# Mutating a nanobody against a Natrinema DUF7344 protein

## The starting design

The target is a DUF7344 domain-containing protein from Natrinema, possibly just one domain of it, and the binder is a 119-residue nanobody. All structures here, and the effect of every mutation, are computed rather than measured.

Target sequence: MAQTRQATLETDTVFTILSNTTHRSLLWYLSAVERATVRELAGHLAPSNDDGSDSRLESHQSALVALTHDHLPRLAAYGVVDYDRSADDVTIGPNFDEVKPFLTQFEDVEIDSVE

Starting nanobody: QVQLVESGGGLVQAGGSLRLSCGASGTTFTFFAMGWYRQASGKQRELVASILSDGRTNYADSVKGRFTISRDNAKNTVYLQMNSLKPEDTAVYYCKAQDEPGGIYGEYWGQGTQVTVSS

The two are predicted to dock like this:
């Protein structure tokens, strides 16, 4: 039997993954819940609008599409999440711990523009 | 520095109830996601319940309907109400605090409190 070889993410790959704001939001959420449906993740990405906008349904659908066709397949390919498309189930993957420490290194710019 | 201190653990008979508390100091946790994890002897630590800053909650399947997480931001405290306890709930329970999305502060853990459920 061949020795089991865990994938180790290169530093450039970790930064590429974490340079995406959607990836950071997803991975933060998964670090807090460890398992979610795609619909729950979409709900997290499409937060409530304080202005009472009715566009939440379109936001949610856009998030679902982006998750299933872009973000989750990419994160799964790196082993950062385990994405079971048939079960609509997303869990933290074997390489999650390689990116998690760096989540705190990526700060969204908090410079509030007063203009 | 941020510190989390769990309390409320102990020995209880199956079917009984316990309420765990996690008191936090060093900063205000209003914007943190808070969670309870448990680790049975010889097992990996697992998420039991979490509560986000906006009040959304999440539960492990094994505890849904029996456990309730809540927070009291005025007291900087998070609670875990555990009802209908089973022997398989026996573990050390840890409180975790996790900063907001995109924050730079990371996460903090308490020292744990033992819960033992006898049959």
């Amino acid at each position: 039997m061949a020795q089991t070889r865990q994938a180790t993410l290169e530093t450039d790959t970790v930064f590429t993954i974490l340079s995406n704001t959607t990836h950071r939001s997803l991975l933060w959420y998964l670090s807090a819940v460890e398992r979610a449906t795609v619909r729950e993740l979409a709900g997290h990405l499409a937060p409530s609008n304080d202005d009472g906008s009715d566009s939440r349904l379109e936001s949610h659908q856009s998030a679902l599409v982006a998750l299933t066709h872009d973000h989750l397949p990419r994160l799964a390919a790196y082993g950062v999440v385990d994405y079971d498309r048939s079960a609509d189930d997303v869990t933290i993957g074997p390489n999650f711990d390689e990116v998690k420490p760096f989540l705190t290194q990526f700060e969204d710019v908090e410079i509030d523009s007063v203009e | 520095q941020v510190q989390l201190v769990e309390s409320g653990g102990g020995l209880v008979q199956a079917g009984g109830s316990l309420r765990l508390s996690c008191g936090a100091s060093g900063t205000t946790f209003t914007f943190f996601a808070m969670g309870w994890y448990r680790q049975a002897s010889g097992k990996q630590r697992e998420l039991v319940a979490s509560i986000l800053s906006d009040g959304r909650t999440n539960y492990a399947d094994s505890v849904k309907g029996r456990f309730t997480i809540s927070r009291d931001n005025a007291k900087n405290t998070v609670y875990l109400q555990m009802n209908s306890l089973k022997p398989e709930d026996t573990a050390v329970y840890y409180c975790k605090a996790q900063d907001e999305p995109g924050g730079i502060y990371g996460e903090y853990w308490g020292q744990g409190t033992q819960v033992t459920v006898s049959s």

Residues are numbered sequentially along each chain, not by an antibody scheme.

The nanobody sits on a helical stretch of the target, from Trp28 to Val33. Its Ala33, Gln98 and Pro101 rest against target Trp28, its Leu52 against Tyr29, and its Leu47 and Asn58 against Val33. Binder Tyr37, Ser50, Lys96 and Gln98 hydrogen bond to the backbone of this stretch, while CDR3 also reaches target Lys100 and Glu107. This is the first working design, the one against which each mutant is judged until another replaces it.

## Glu100Asp

Binder Glu100, in CDR3, only grazes target Trp28. With Glu100Asp in place, the binder is predicted to underperform the working design. The mutant has no reliable pose, and so faint an original contact does not explain why a shorter acid should matter.

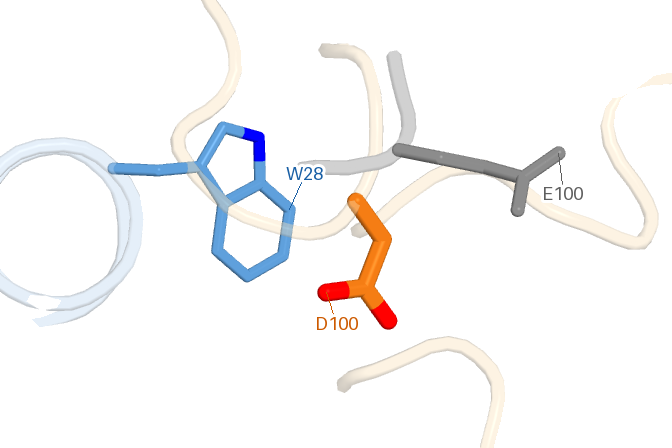
Glu100Asp overlaid on the earlier pose, with the old side chain gray, the new one orange and target Trp28 blue. The close-ups each come from a single predicted structure, whose polar contacts are dashed; the description keeps to bonds found in a majority of the models.

## Lys96Tyr

Binder Lys96, in CDR3, hydrogen bonds to the backbone of target Ser31 and lies near the like-charged target Lys100. Lys96Tyr diminishes predicted binding, and the placement becomes uncertain. Tyrosine removes the possible repulsion, but its rigid ring probably cannot deliver a donor to the backbone as lysine does.

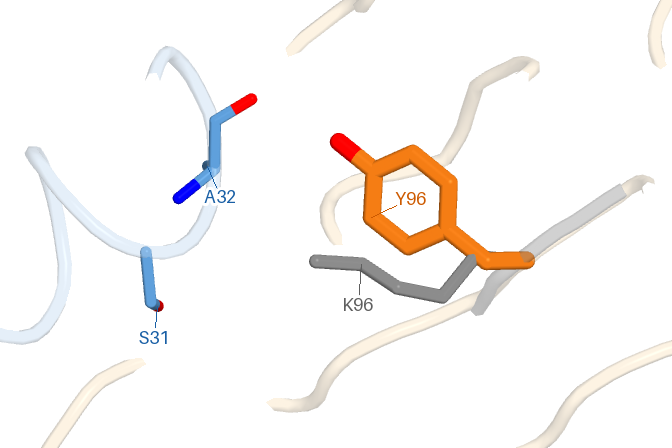
Lys96Tyr overlaid on the earlier pose, with target Ser31 and Ala32.

## Gln98His + Ile104Ser

In CDR3, Gln98 lies against target Trp28, Ser31 and Ala32, hydrogen bonding to the Trp28 backbone and to Ser31. Binder Ile104 leans on target Glu107. If both mutations are made, binding is likely to be poorer. No dependable pose emerges, and this mutant alone cannot separate the two effects.

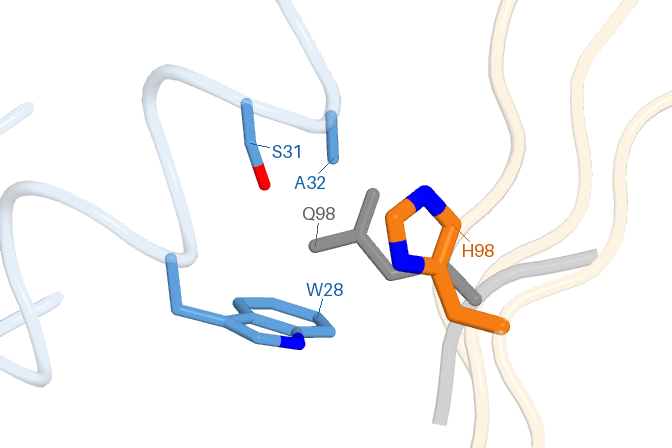
Gln98His overlaid on the earlier pose, with target Trp28, Ser31 and Ala32.

## Leu52Met + Glu100Met

Leu52, in CDR2, rests on target Tyr29, and binder Glu100 skims Trp28. In the calculation, two methionines here appear to compromise binding. The binder's position is left unresolved. Losing leucine's branched shape or glutamate's charge could be responsible.

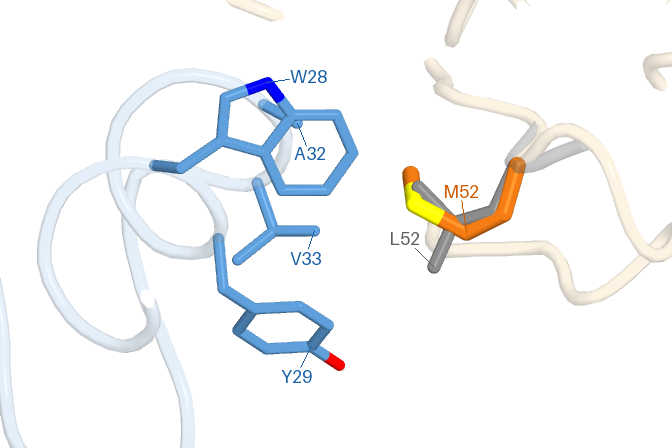
Leu52Met overlaid on the earlier pose, with target Trp28, Tyr29, Ala32 and Val33.

## Asp99Asn + Pro101Arg

Both CDR3 residues meet target Trp28, Asp99 through a hydrogen bond from its own backbone and Pro101 through packing. Applied to the working design, the pair is predicted to disfavor binding. No trustworthy pose results. Removing an acid and a rigid proline together may change the loop's shape.

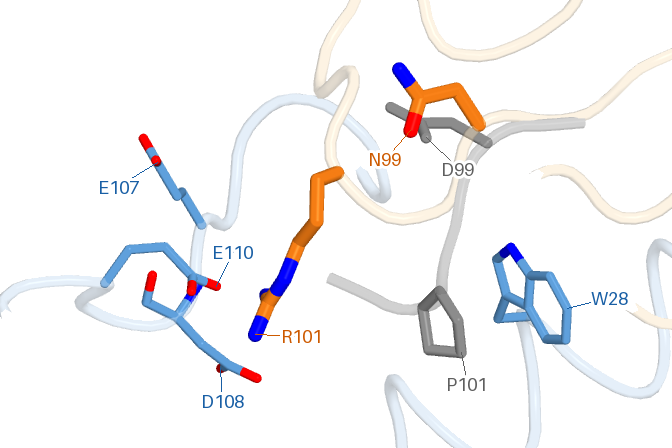
Asp99Asn and Pro101Arg overlaid on the earlier pose, with target Trp28, Glu107, Asp108 and Glu110.

## Glu107Asp

Binder Glu107, late in CDR3, forms a salt bridge with target Lys100. With Glu107Asp in place, the binder is expected to bind less well than the working design. Its placement is uncertain. Aspartate keeps the charge but is one carbon shorter, so reach probably matters.

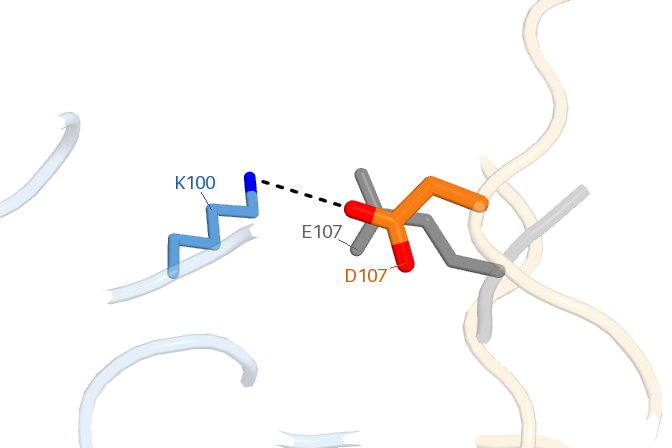
Binder Glu107Asp beside target Lys100.

## Asn58Asp

Asn58, in CDR2, sits against target Val33. Computed binding is reduced by Asn58Asp, and no clear pose is found. The shape hardly changes, which suggests a cost from putting charge beside a nonpolar valine or from losing the amide's hydrogen bond donor.

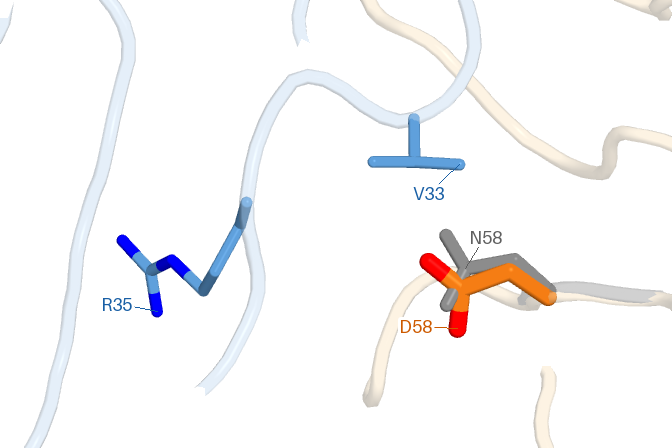
Asn58Asp overlaid on the earlier pose, with target Val33 and Arg35.

## Ile104Ser

Binder Ile104, in CDR3, presses on target Glu107. If Ile104Ser is made alone, binding is likely to be better. The serine only brushes target Thr104 and Glu107, and a small polar group may suit this acidic edge better than a bulky hydrophobe. The result also points to Gln98His as the liability in the earlier pair. Ile104Ser joins the working design.

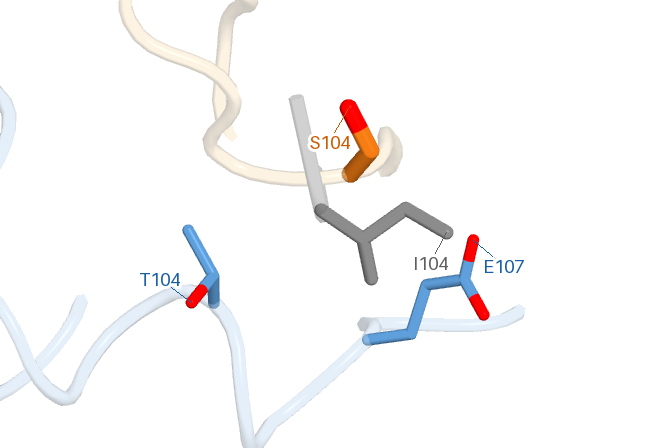
Binder Ile104Ser beside target Thr104 and Glu107.

## Gly102Met

Gly102, in CDR3, makes marginal contact with target Asp108. In the calculation, Gly102Met appears to compromise binding severely. The mutant lacks a reliable pose. Glycine allows backbone angles that other residues resist, and the loop may need that freedom or simply the space.

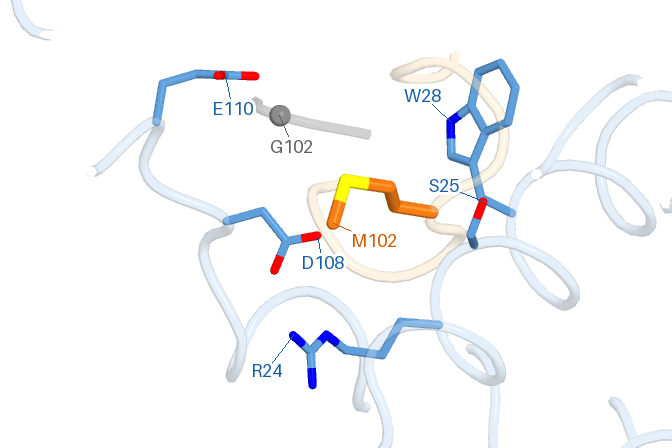
Gly102Met overlaid on the earlier pose, with target Arg24, Ser25, Trp28, Asp108 and Glu110.

## Lys96Ser + Gly106His

Binder Lys96 donates its hydrogen bond to the target Ser31 backbone, and binder Gly106, also in CDR3, grazes target Thr104. Applied to the working design, these mutations strongly disfavor predicted binding. The pose is unresolved. Serine is probably too short to replace lysine, in keeping with Lys96Tyr, but the histidine's share is unknown.

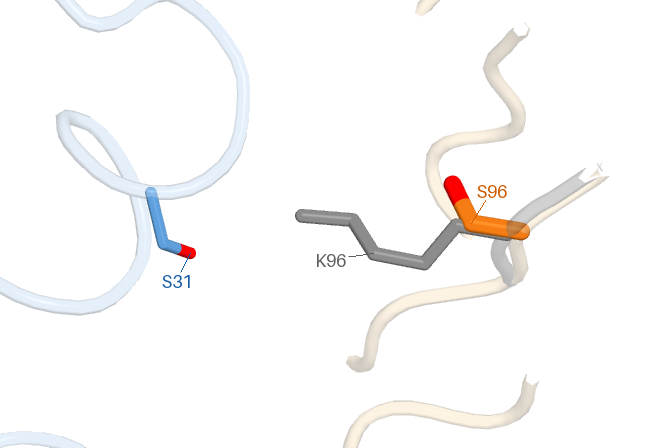
Lys96Ser overlaid on the earlier pose, with target Ser31.

## Gly106Arg

Binder Gly106 has only its light contact with target Thr104. With Gly106Arg in place, the binder is predicted to outbind the working design. The arginine just skims target Trp28, Thr104 and Glu107. Elsewhere, binder Arg56 gains a hydrogen bond to Tyr29, and Pro101 stops packing on Trp28. A positive charge may complement the acidic target loop, although no salt bridge appears. Gly106Arg is carried forward.

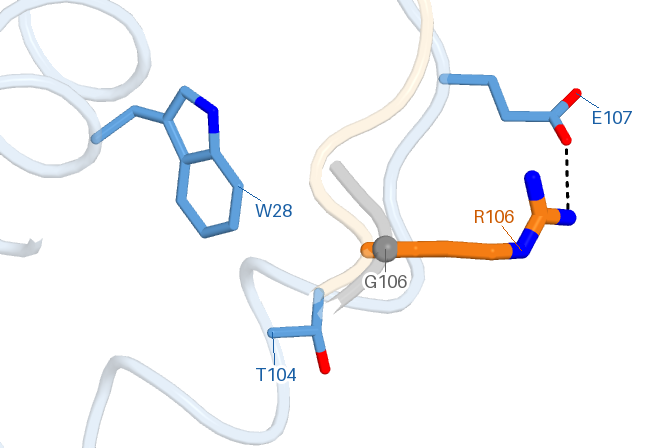
Binder Gly106Arg beside target Trp28, Thr104 and Glu107.

## Gln98Ile + Glu100Asp

Binder Gln98 both packs and hydrogen bonds along target Trp28 to Ala32, while binder Glu100 hardly reaches Trp28. Predicted binding is greatly diminished by this pair, with no credible pose. Isoleucine cannot make the amide's hydrogen bonds, but Glu100Asp was already unfavorable alone, so both may contribute.

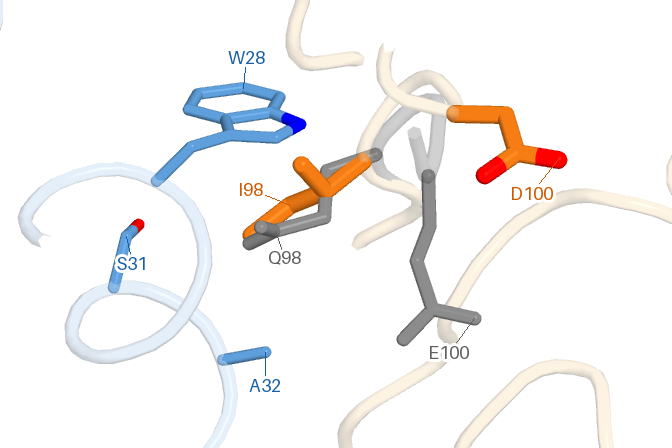
Gln98Ile and Glu100Asp overlaid on the earlier pose, with target Trp28, Ser31 and Ala32.

## Leu52Lys

Binder Leu52 lies against the ring of target Tyr29. If Leu52Lys is made, binding is likely to be much poorer. The binder finds no settled position. A plausible reason is the cost of bringing a charge into the largely nonpolar patch of target Tyr29, Ala32 and Val33.

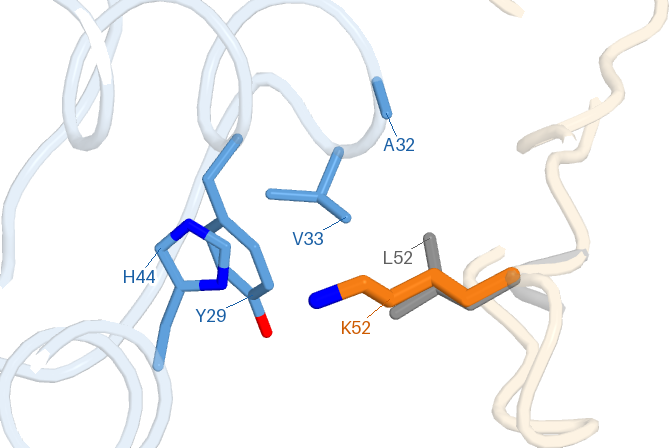
Leu52Lys overlaid on the earlier pose, with target Tyr29, Ala32, Val33 and His44.

## Tyr105Pro

In the working design, CDR3 Tyr105 nestles among target Arg24, Trp28, Leu103, Thr104, Phe106 and Asp108, and hydrogen bonds to Asp108. In the calculation, Tyr105Pro appears to weaken binding sharply. No firm pose remains. Proline removes the aromatic ring and hydroxyl while constraining the backbone, so it probably cannot fill this site.

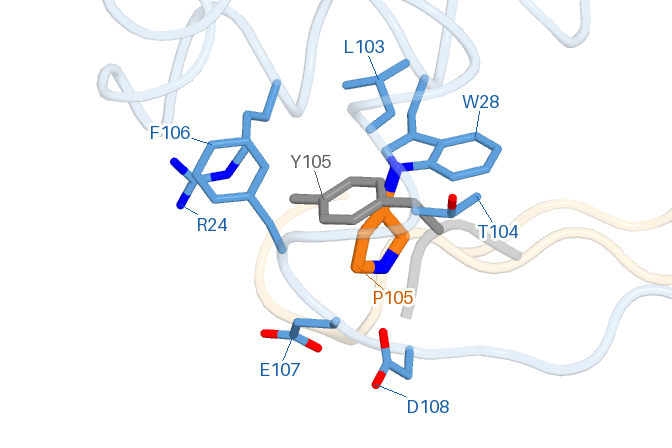
Tyr105Pro with target Arg24, Trp28 and the stretch comprising Leu103, Thr104 and Phe106 to Asp108.

## Tyr105Trp

Binder Tyr105 spans the same site, from target Arg24 and Trp28 to Asp108. Applied to the working design, Tyr105Trp is predicted to be roughly binding-neutral. Tryptophan packs against target Arg24, Ser25, Trp28 and Glu107, without the Asp108 hydrogen bond. Binder Phe32 gains contact with target Tyr29 and His44, and binder Arg56 with Glu40. These gains may offset the losses, and the site seems to accept another large aromatic. Tyrosine stays.

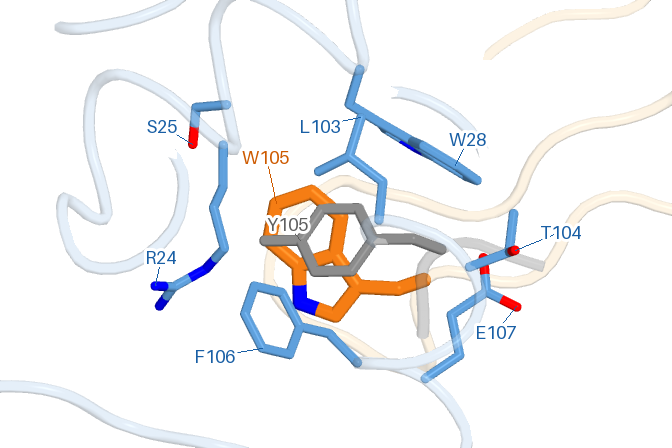
Tyr105Trp with target Arg24, Ser25, Trp28, Leu103, Thr104, Phe106 and Glu107.

## Asn58Lys + Asp99Gln

Binder Asn58 touches target Val33, and the backbone of binder Asp99 hydrogen bonds to Trp28. With both mutations in place, the binder is predicted to fall far short of the working design.

Lys58 keeps the Val33 contact, adding a hydrogen bond to the target Arg35 backbone and a salt bridge with Glu40. Gln99 keeps the backbone bond. However, the pose shifts. Binder Ala33, Glu100 and Pro101 settle on Trp28, while Arg56 loses its bond to Tyr29 and Tyr105 leaves target Arg24 and Phe106. The new contacts apparently do not repay that disruption, and neither mutation can be singled out.

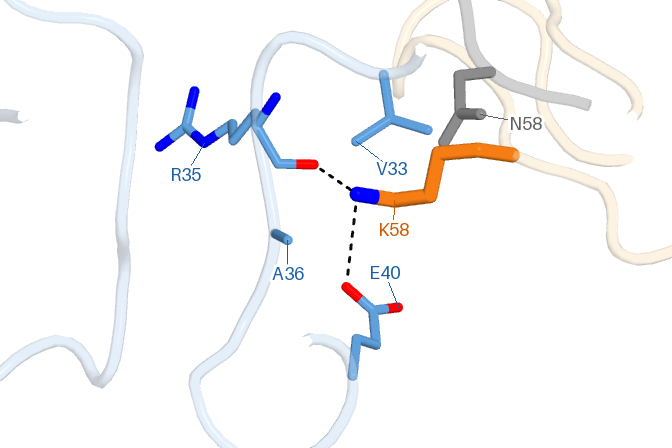
Asn58Lys with target Val33, Arg35, Ala36 and Glu40.

## Gly102Tyr

Binder Gly102 lies at the fringe of target Asp108. Modelled binding is diminished by Gly102Tyr. The tyrosine only grazes target His44. Binder Pro101 and Ser104 pick up packing on target Trp28 and Glu107, respectively, but Tyr105 again loses Arg24 and Phe106. As with methionine, a large side chain here probably disturbs the loop.

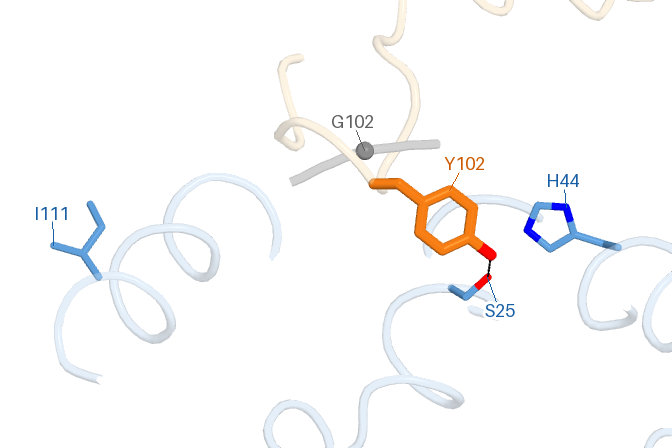
Gly102Tyr with target Ser25, His44 and Ile111.

## Asp99Leu

Binder Asp99 engages target Trp28 through its backbone. If Asp99Leu is made, binding is likely to be far poorer, and the pose becomes uncertain. Leucine has the same backbone, so the contact does not explain this. The carboxylate may help shape CDR3, which would also fit the mutants containing Asn99 and Gln99.

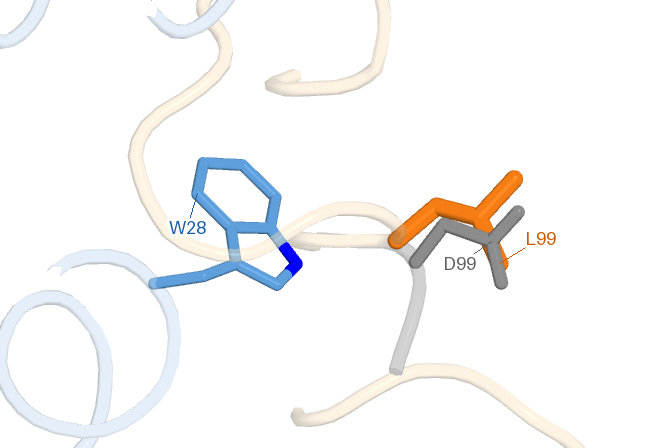
Asp99Leu overlaid on the earlier pose, with target Trp28.

## Phe32Tyr + Leu52Phe

Phe32, in CDR1, has no consistent contact with the target, and binder Leu52 rests on target Tyr29. In the calculation, this pair appears to boost binding. Tyr32 now lies against target Trp28, and Phe52 covers Tyr29, Ala32 and Val33. Binder Gln98 adds a hydrogen bond to the Ala32 backbone, and Pro101 returns to Trp28. Broader aromatic coverage of this nonpolar face is a likely reason, though neither mutation is tested alone. Both are kept.

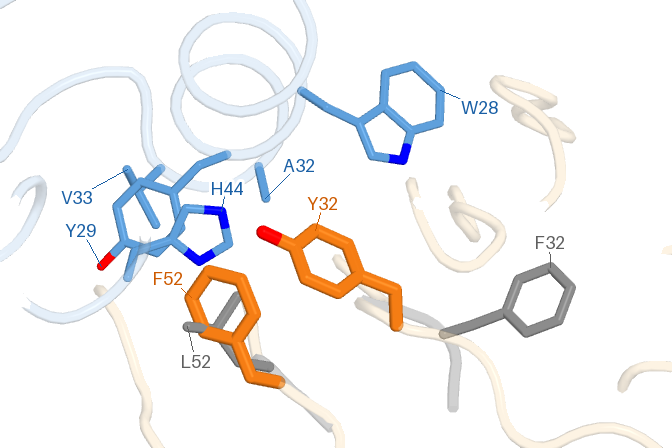
Phe32Tyr and Leu52Phe with target Trp28, Tyr29, Ala32, Val33 and His44.

## The final design

The best design overall carries Phe32Tyr + Leu52Phe + Ile104Ser + Gly106Arg. It is predicted to bind far better than the starting design, although confidence in its interface is only moderate.

Final nanobody: QVQLVESGGGLVQAGGSLRLSCGASGTTFTFYAMGWYRQASGKQRELVASIFSDGRTNYADSVKGRFTISRDNAKNTVYLQMNSLKPEDTAVYYCKAQDEPGGSYREYWGQGTQVTVSS

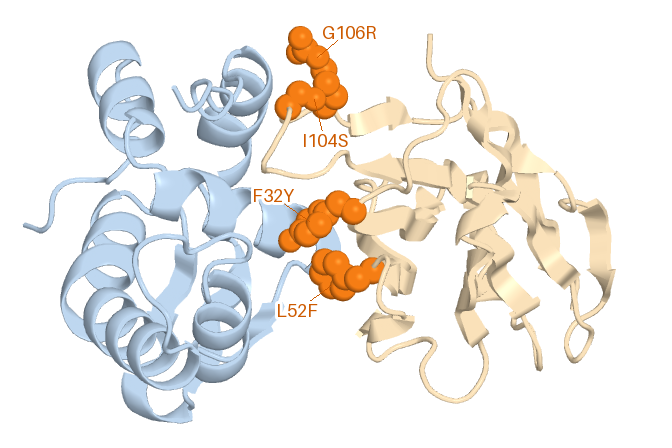
The final complex, with the target pale blue, the binder pale orange and the mutated side chains as orange spheres.

## What this target wants from a binder

The predictions favor aromatic and nonpolar coverage of target Trp28, Tyr29, Ala32 and Val33, supplied by binder Tyr32, Leu47, Phe52 and Pro101. They also favor a large aromatic at binder position 105, against target Arg24 and Trp28. Tyrosine there adds a hydrogen bond to Asp108, and tryptophan does about as well overall.

The target backbone from Trp28 to Val33 takes hydrogen bonds from binder Tyr37, Ser50, Asn58, Lys96 and Gln98. The predictions favor keeping the amides at 58 and 98 and the lysine at 96, despite its like-charged neighbor. Target Lys100 is best met by a full-length glutamate at binder position 107. Near the acidic target loop, small polar Ser104 and positive Arg106 are favored in the binder.

On the binder, the predictions argue against charge at 52 or 58, bulk at 102, proline at 105, and replacing Asp99 or Glu100, whose side chains seem to matter more than their contacts suggest. They also caution against a new salt bridge that comes with a shifted pose and a loosened Tyr105.